# Fitting a helical minibinder to a PTS EIIA type-2 domain

A surface that mixes hydrocarbon with charge poses a double problem: a binder must cover the nonpolar groups without stranding polar ones away from water. This site on a PTS EIIA type-2 domain-containing protein is such a surface, with leucines and methionines lying among glutamines and charged side chains. Every structure and binding outcome here comes from computation rather than measurement.

Target sequence: MDYKEMFDPKLIDLEVEAASEEEAFEVVAAKLKEAGMVNDGYFDGITQREQRFPTGLITQHLNIGLPHSDPEFVEKPFVFVCRLKNQVGCRQMGDSQEMQVKDLFFLGISDGKNQVGLLQAFMNLFMDESFVQAYREAEEANAVYQLFVENI

Starting minibinder, 90 residues: MEEEEEEEEEEEMLLFDISLLIFQVLMRMEREADDEKEKKELKKLLKEFEEMLENEDADEAIEDFFKLLKKKGFDYILDYLEELIEEMEQ

Predicted structure:
């Protein structure tokens, strides 16, 4: 499966202002709706799902979140790259321990069983110190886009 | 009919979430392990799960991975994962 098609420079925002995880979800949901990627129920869907199943991940190189909704809210599969200007609180997957996150990768999953390969690809990238360093140094949407499509 | 399709879709997303949980748990345990032999074993388990997902459907990969954990004596990981999955299904 070619996950490169899930990426688009228009689905990358490296300067999102938000005071909380929920506020970040609201900002990104509006952008995704404007882009035709999600329907009107998406914001509520992703917010409620994150409350039940937090997606925060603490890795050796970068704390990230992988918020995703049920497929019924997704019109087209996607990855939205959200880098916040300031860290916000979220909860770690599994034990719901509080953590801080600055980078959120919203996953538009239309077929959960067949799109598990995206998770494997993401984990490989974020365990790679060179990739994470290049990602953190990228300050433009097109540079982040190229980094993902060249390495995924 | 419509109810059966919705249940199948929910089950498929559960498989997605369980796969993510397995990665998270293994990565966290590897990071927190203080024994280099244990770290290498956990990295090997991560690689094994990755390869299973590449070669099998998610439900088969998860099942085969849980069998691997039991066969190799990683019952403590398996028990922890099962506890977390049970909470997700509540």
């Amino acid at each position: 499966m070619d996950y490169k098609e899930m990426f688009d420079p228009k689905l990358i925002d490296l300067e999102v202002e938000a005071a909380s995880e929920e506020e970040a979800f609201e900002v990104v949901a509006a952008k995704l709706k404007e882009a035709g990627m999600v329907n009107d129920g998406y914001f509520d869907g992703i917010t409620q799902r994150e409350q039940r199943f937090p997606t925060g991940l603490i890795t050796q190189h970068l704390n990230i979140g992988l918020p995703h909704s049920d497929p019924e809210f997704v019109e087209k599969p996607f990855v939205f790259v959200c880098r916040l200007k300031n860290q916000v609180g979220c909860r770690q997957m599994g034990d719901s321990q509080e953590m801080q996150v600055k980078d959120l990768f919203f996953l538009g999953i239309s077929d959960g069983k067949n799109q598990v390969g995206l998770l494997q690809a993401f984990m490989n990238l974020f365990m790679d110190e060179s990739f994470v360093q290049a990602y953190r140094e990228a300050e433009e949407a097109n540079a982040v886009y190229q980094l993902f499509v060249e390495n995924i | 009919m419509e109810e059966e399709e919705e249940e199948e879709e929910e089950e498929e997303m559960l498989l997605f979430d369980i796969s993510l949980l397995i990665f998270q748990v293994l990565m966290r345990m590897e990071r927190e392990a203080d024994d280099e032999k244990e770290k290498k074993e956990l990295k090997k388990l991560l690689k094994e799960f990755e390869e299973m997902l590449e070669n099998e459907d998610a439900d088969e990969a998860i099942e085969d991975f849980f069998k691997l954990l039991k066969k190799k004596g990683f019952d403590y990981i398996l028990d922890y994962l099962e506890e977390l999955i049970e909470e997700m299904e509540q």

The binder meets the target mainly through helix 1. Each round edits the baseline, the best design so far, and edits carry forward only where stated. Edited positions always belong to the binder, and their contact partners to the target.

## Round 1: glutamate 12 to glutamine, phenylalanine 16 to valine

In helix 1, Glu12 touches target Lys113 near the like-charged Asp111, while Phe16 rests against His68, Ile109, Gly112, Gln115, Val116 and Leu119. When glutamine and valine are introduced, predicted binding is weakened.

Gln12 touches Gly112, and Val16 keeps only Gln115, Val116 and Leu119. Losing the ring probably outweighs any relief of repulsion, although the edits are not separated.

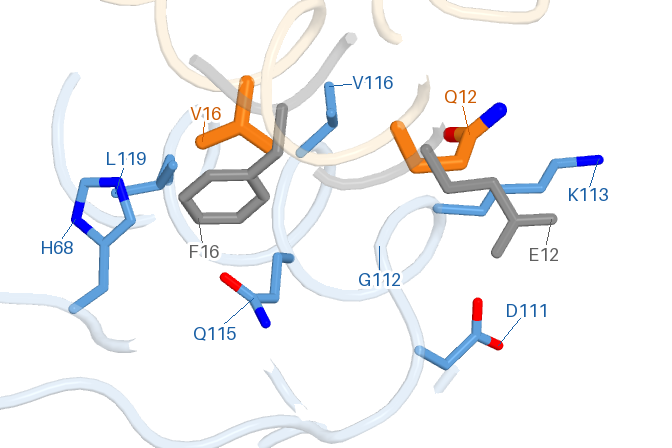
Phenylalanine 16 to valine and glutamate 12 to glutamine near target His68 and Lys113, with old side chains gray, new ones orange and target residues blue. In every panel, a dashed line is a polar contact in that particular model; the text counts only contacts that most of the models share.

## Round 2: leucine 15 to glutamate, glutamate 50 to leucine

Leu15 in helix 1 has no regular partner; Glu50 in helix 2 hydrogen-bonds to target Gln120 and Asn124. Against the baseline, the pair is predicted to leave binding about the same.

Glu15 remains free of the target, and Leu50 leans on Gln120 without the hydrogen bonds, which therefore seem dispensable.

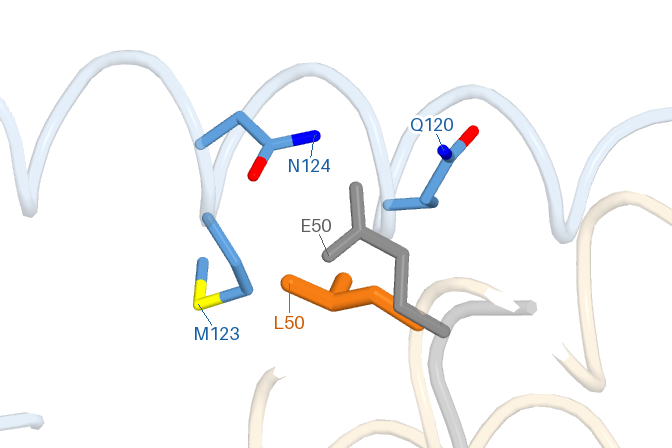
Glutamate 50 to leucine, with target Gln120, Met123 and Asn124.

## Round 3: serine 19 to phenylalanine

Ser19 in helix 1 only grazes target Val116 and Leu119. The phenylalanine variant shows poorer predicted binding.

The ring meets both residues and Gln120, but binder Leu53 loses its packing with Val116, as does binder Glu54 with Gln120. The added bulk apparently displaces helix 2 contacts.

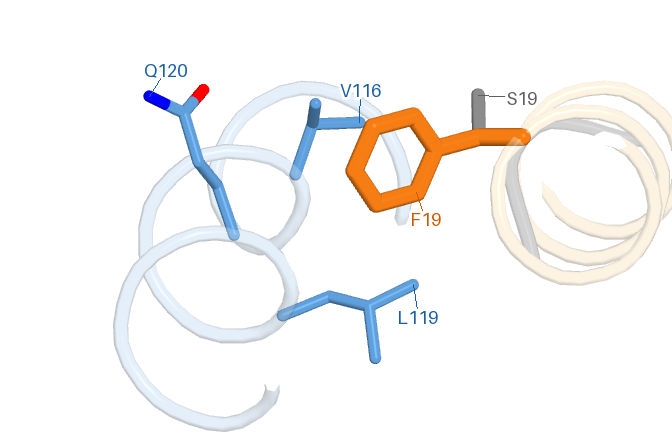
Serine 19 to phenylalanine, with target Val116, Leu119 and Gln120.

## Round 4: glutamate 50 to proline

Glu50 links helix 2 to target Gln120 and Asn124. With proline installed, the design is expected to prove an inferior binder.

Pro50 still touches Gln120, but binder Glu54 trades Gln120 for Val116, which binder Phe16 releases. Since leucine is tolerated here in round 2, the likely cause is helix distortion: proline lacks the backbone amide hydrogen that a helix uses.

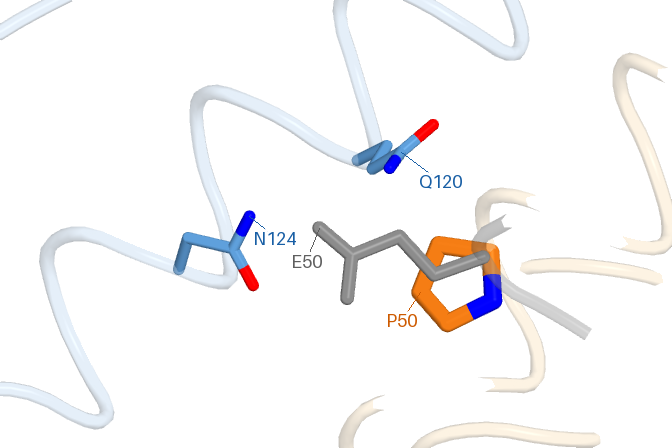
Glutamate 50 to proline, with target Gln120 and Asn124.

## Round 5: leucine 15 to lysine, aspartate 17 to glutamate

Leu15 makes no lasting contact, whereas Asp17, also in helix 1, forms a salt bridge with target Arg49 and a hydrogen bond with His68. When both edits are introduced, computed binding is essentially unchanged.

Lys15 brushes Val116. Glu17 preserves both polar interactions and lies against His68, suggesting that either length of acid serves.

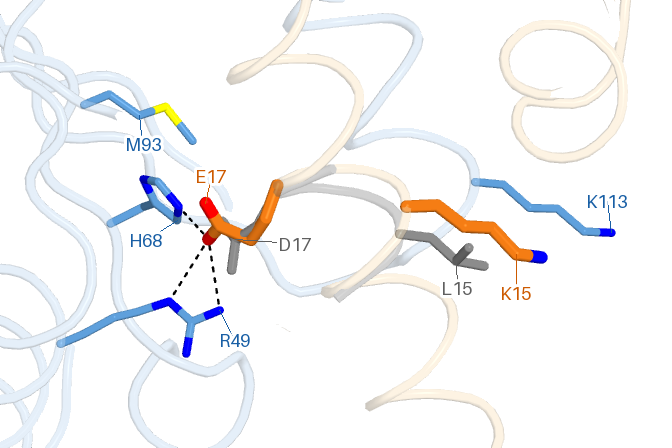
Aspartate 17 to glutamate and leucine 15 to lysine, with target Arg49, His68 and Lys113.

## Round 6: methionine 27 to phenylalanine

Met27 in helix 1 lies against target Thr59, Met123 and Met127. Against the baseline, phenylalanine is predicted to make a better binder, and the edit is kept.

Phe27 has the same partners, while binder Leu20 gains Thr55 and Leu57, and binder Gln24 bonds to the Ile58 backbone. A broad, rigid ring plausibly fills this methionine-lined patch better than a flexible chain.

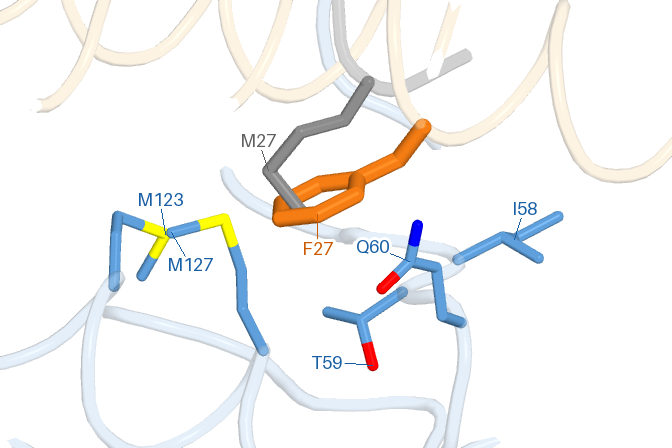
Methionine 27 to phenylalanine, with target Thr59, Met123 and Met127.

## Round 7: leucine 46 to valine

Leu46 in helix 2 just reaches target Gln60 and Met127. The valine variant shows poorer modelled binding.

Val46 contacts Met127, yet the new contacts of binder Leu20 and Gln24 disappear. Shorter and less suited to a helix, valine may support the binder's fold less well.

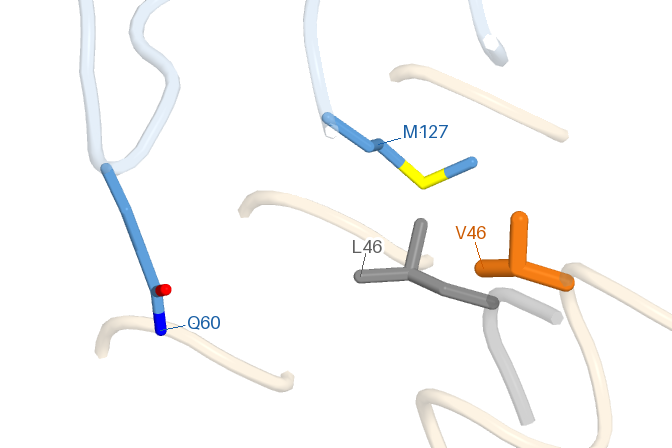
Leucine 46 to valine, with target Gln60 and Met127.

## Round 8: phenylalanine 16 to tryptophan, arginine 28 to asparagine

Phe16 sits among target His68, Ile109, Gln115, Val116 and Leu119. Further along helix 1, Arg28 pairs with Asp95 and hydrogen-bonds to Gln92 and Gln97. With both replacements installed, the binder is expected to prove far inferior.

Trp16 exchanges Ile109 for Leu107 and bonds to the Gln115 backbone; Asn28 retains only Gln92. An oversized ring, the lost salt bridge or both could be responsible.

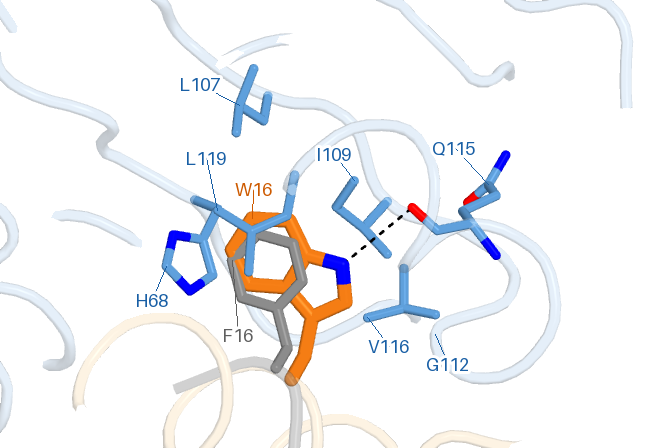
Phenylalanine 16 to tryptophan, with target His68, Leu107, Gln115 and Leu119.

## Round 9: glutamate 12 to serine

Glu12 now rests on target Gly112. When serine is introduced, predicted binding is essentially unchanged, so the baseline stands.

Ser12 hydrogen-bonds to the backbone of Gly112 and Lys113, while binder Leu20 and Gln24 lose contacts. The new bonds may do little more than replace bonds to water.

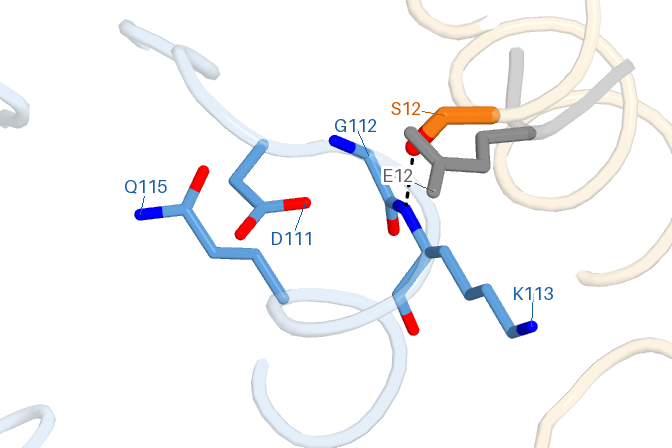
Glutamate 12 to serine, with target Gly112 and Lys113.

## Round 10: phenylalanine 16 to leucine, methionine 88 to leucine

Phe16 spans the surface between target His68 and Leu119, and Met88 in helix 4 touches Phe53. Against the baseline, the two leucines are predicted to make a much poorer binder.

Leu88 keeps Phe53, but Leu16 gives up His68, Ile109 and Val116. This points toward the missing ring without isolating it.

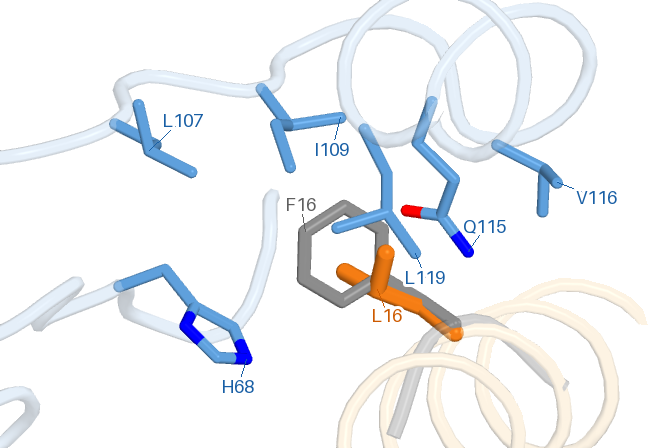
Phenylalanine 16 to leucine, with target His68, Ile109, Val116 and Leu119.

## Round 11: glutamate 12 to lysine, leucine 46 to glycine

Glu12 touches target Gly112, and Leu46 skims Gln60 and Met127. The double variant shows far poorer computed binding.

Neither new residue holds a target contact. Glycine may loosen helix 2 and its packing, consistent with round 7, though lysine near target Lys113 could also contribute.

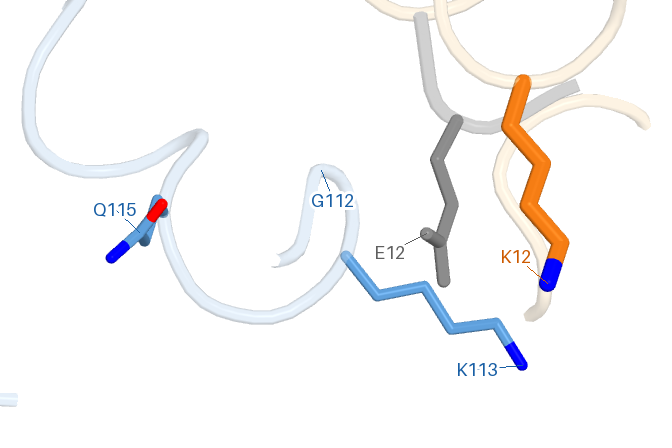
Glutamate 12 to lysine, with target Gly112, Lys113 and Gln115.

## Round 12: leucine 20 to phenylalanine

Leu20 in helix 1 nestles among target Thr55, Leu57, Met93 and Leu119. With phenylalanine installed, the design is expected to prove a markedly inferior binder.

The ring adds Leu66 and His68 but loses Leu57, and binder Gln24 and Arg28 lose hydrogen bonds. It probably overfills a space that leucine already fits.

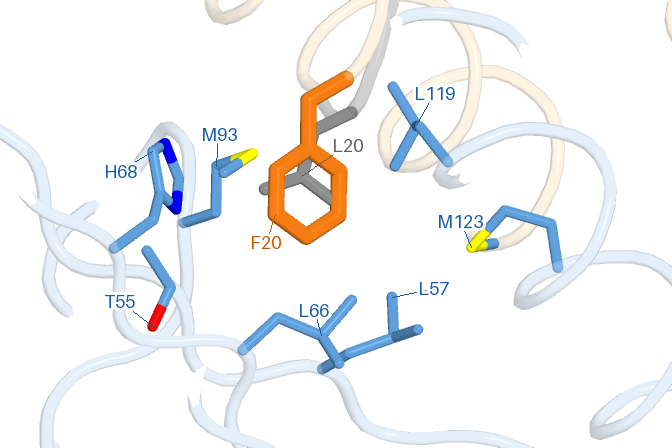
Leucine 20 to phenylalanine, with target Leu57, Leu66, Met93 and Leu119.

## Round 13: methionine 13 to isoleucine, tyrosine 80 to glutamate

Met13 in helix 1 rests on target Pro71; Tyr80 in helix 4 scarcely reaches Asp95. When both edits are introduced, modelled binding stays about the same.

Ile13 keeps Pro71 and Glu80 has no stable partner, so neither original side chain appears essential.

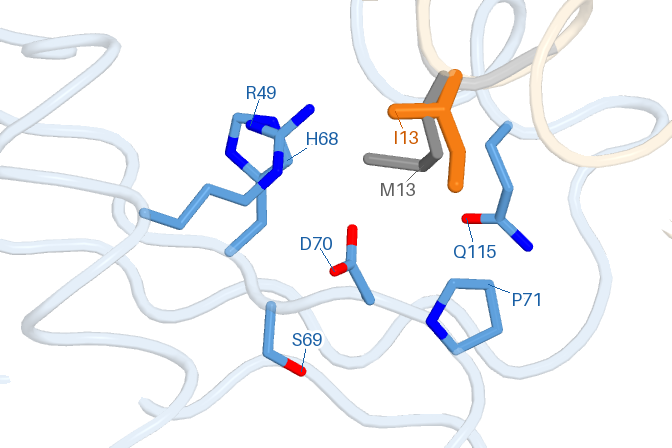
Methionine 13 to isoleucine, with target Asp70 and Pro71.

## Round 14: methionine 13 to proline

The baseline still has Met13 on target Pro71. Against it, proline is predicted to make a poorer binder.

Pro13 finds no lasting contact, and binder Glu12 loses Gly112. Lost packing and a disturbed helix are both plausible causes.

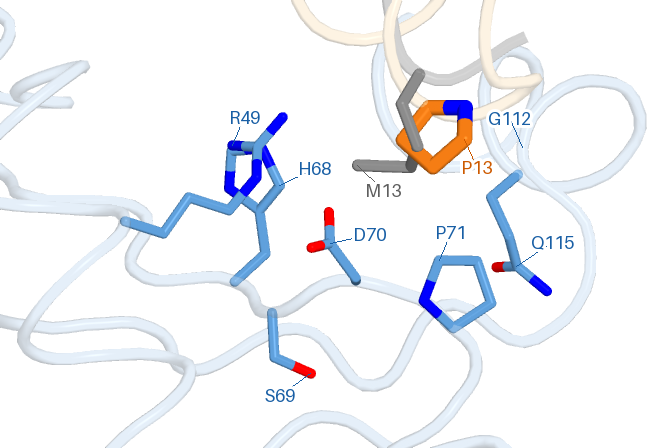
Methionine 13 to proline, with target Pro71 and Gly112.

## Round 15: leucine 21 to methionine, glutamine 24 to serine

Both helix 1 residues touch target Met93. Gln24 also contacts Leu57 and hydrogen-bonds to Gln92 and the Ile58 backbone. The double variant shows better predicted binding, and both edits join Phe27 in the baseline.

Met21 and Ser24 both lie against Met93, and the serine bonds to its backbone. A short polar group beside a flexible nonpolar one may seat the helix more comfortably, but the credit belongs to the pair.

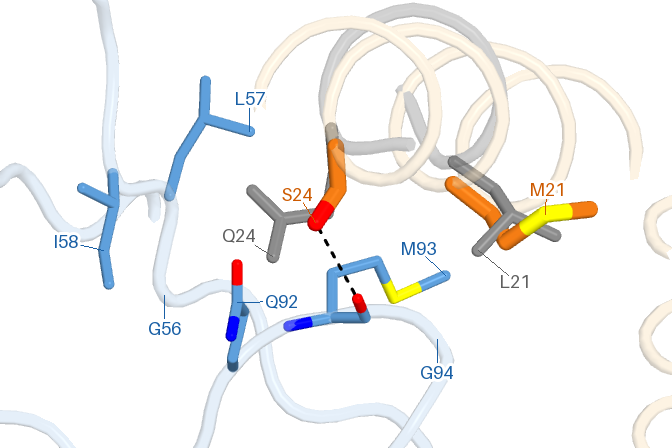
Glutamine 24 to serine and leucine 21 to methionine, with target Ile58, Gln92 and Met93.

## Round 16: arginine 31 to threonine

Arg31, late in helix 1, lies along target Ile58 and hydrogen-bonds to its backbone. With threonine installed, the binder is expected to prove far inferior.

Thr31 touches Thr59 and Gln60 instead. It is probably too short to fasten this end of the helix to Ile58.

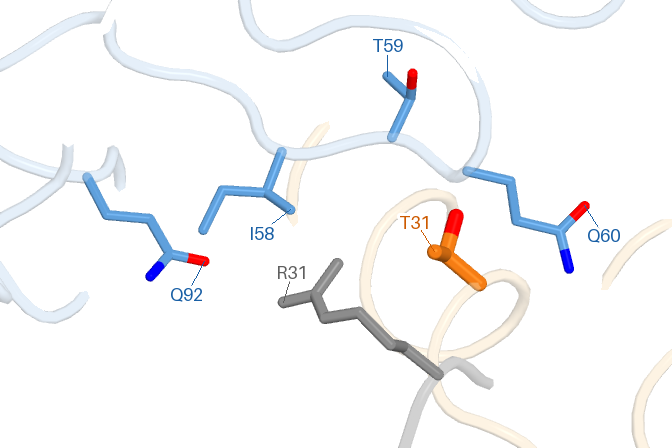
Arginine 31 to threonine, with target Ile58, Thr59 and Gln60.

## Round 17: phenylalanine 16 to histidine

Phe16 now contacts target His68, Leu107, Gln115, Val116 and Leu119. When histidine is introduced, predicted binding is greatly weakened.

The binder cannot be placed reliably, so there are no contacts to interpret. A smaller, polar ring presumably suits this largely nonpolar pocket poorly.

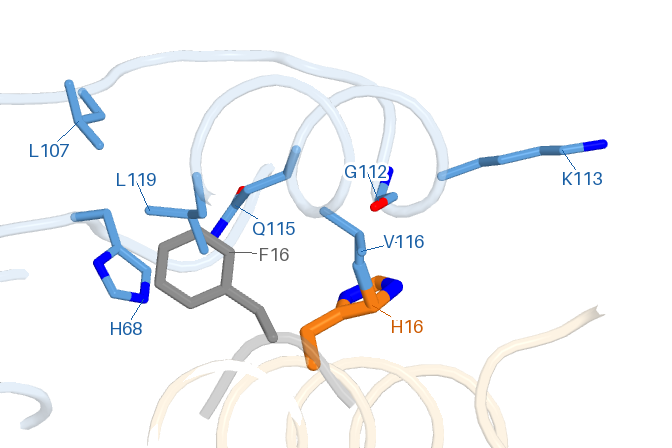
Phenylalanine 16 to histidine, with target His68, Leu107, Val116 and Leu119.

## Round 18: glutamate 8 to aspartate, methionine 13 to glutamine

Glu8, early in helix 1, has no regular partner, while Met13 now touches target Arg49, Pro71 and Gln115. Against the baseline, the pair is predicted to make a better binder, and both edits are kept.

Asp8 remains unengaged, and Gln13 hydrogen-bonds to Asp70. Binder Glu12 gains a bond to the Val116 backbone, though binder Asp17 loses its bond to His68. Glutamine's polar match is the likelier explanation, but it is not tested alone.

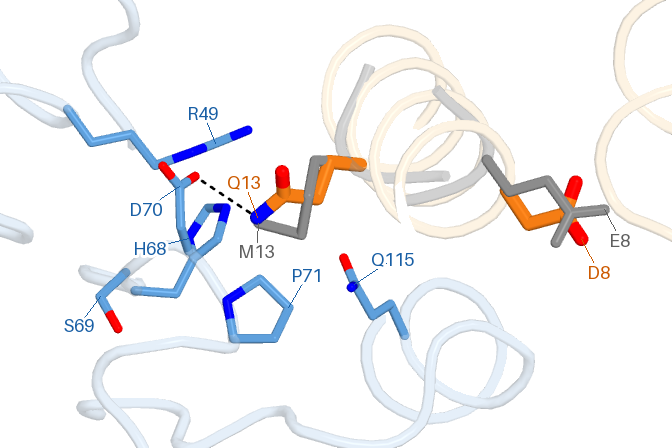
Methionine 13 to glutamine and glutamate 8 to aspartate, with target Arg49, Asp70 and Pro71.

## The resulting design

The best design carries glutamate 8 to aspartate, methionine 13 to glutamine, leucine 21 to methionine, glutamine 24 to serine and methionine 27 to phenylalanine. It is predicted to bind far better than the start, with a confidently modelled interface.

Final sequence: MEEEEEEDEEEEQLLFDISLMIFSVLFRMEREADDEKEKKELKKLLKEFEEMLENEDADEAIEDFFKLLKKKGFDYILDYLEELIEEMEQ

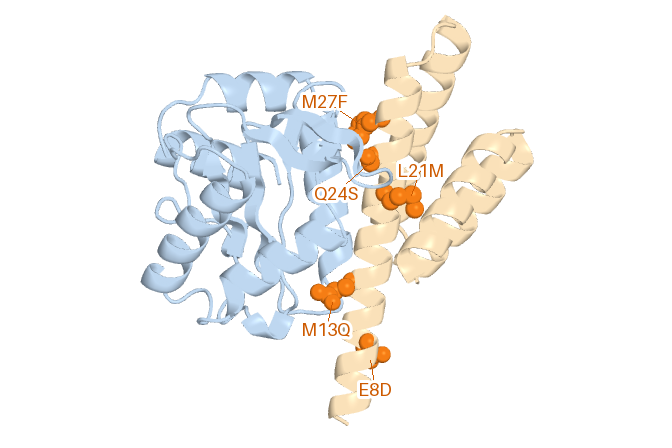
The final complex, with the target pale blue, the binder pale orange and side chains that differ from the start as orange spheres.

## What this target wants from a binder

The predictions favor a closely sized nonpolar stripe along binder helix 1: phenylalanine at 16 against target His68, Val116 and Leu119, leucine at 20 against Leu57 and Met93, and phenylalanine at 27 against Met123 and Met127.

Around that stripe, they favor polar groups with suitable reach, notably binder Arg31 at the target's Ile58 backbone. Either acid at binder position 17 pairs with target Arg49, and binder Arg28 pairs with Asp95, although neither salt bridge is tested in isolation. Binder Met21 and Ser24 are favored together beside target Met93, as is binder Gln13, accompanied by Asp8, beside target Asp70.

The predictions disfavor proline at helical positions 13 and 50, phenylalanine at 19 or 20, and shortening the binder's Arg31 or Leu46. Every variant that replaces binder Phe16 also fares worse. Overall, they favor side chains that fit the available space and preserve the helices over those that merely add contacts.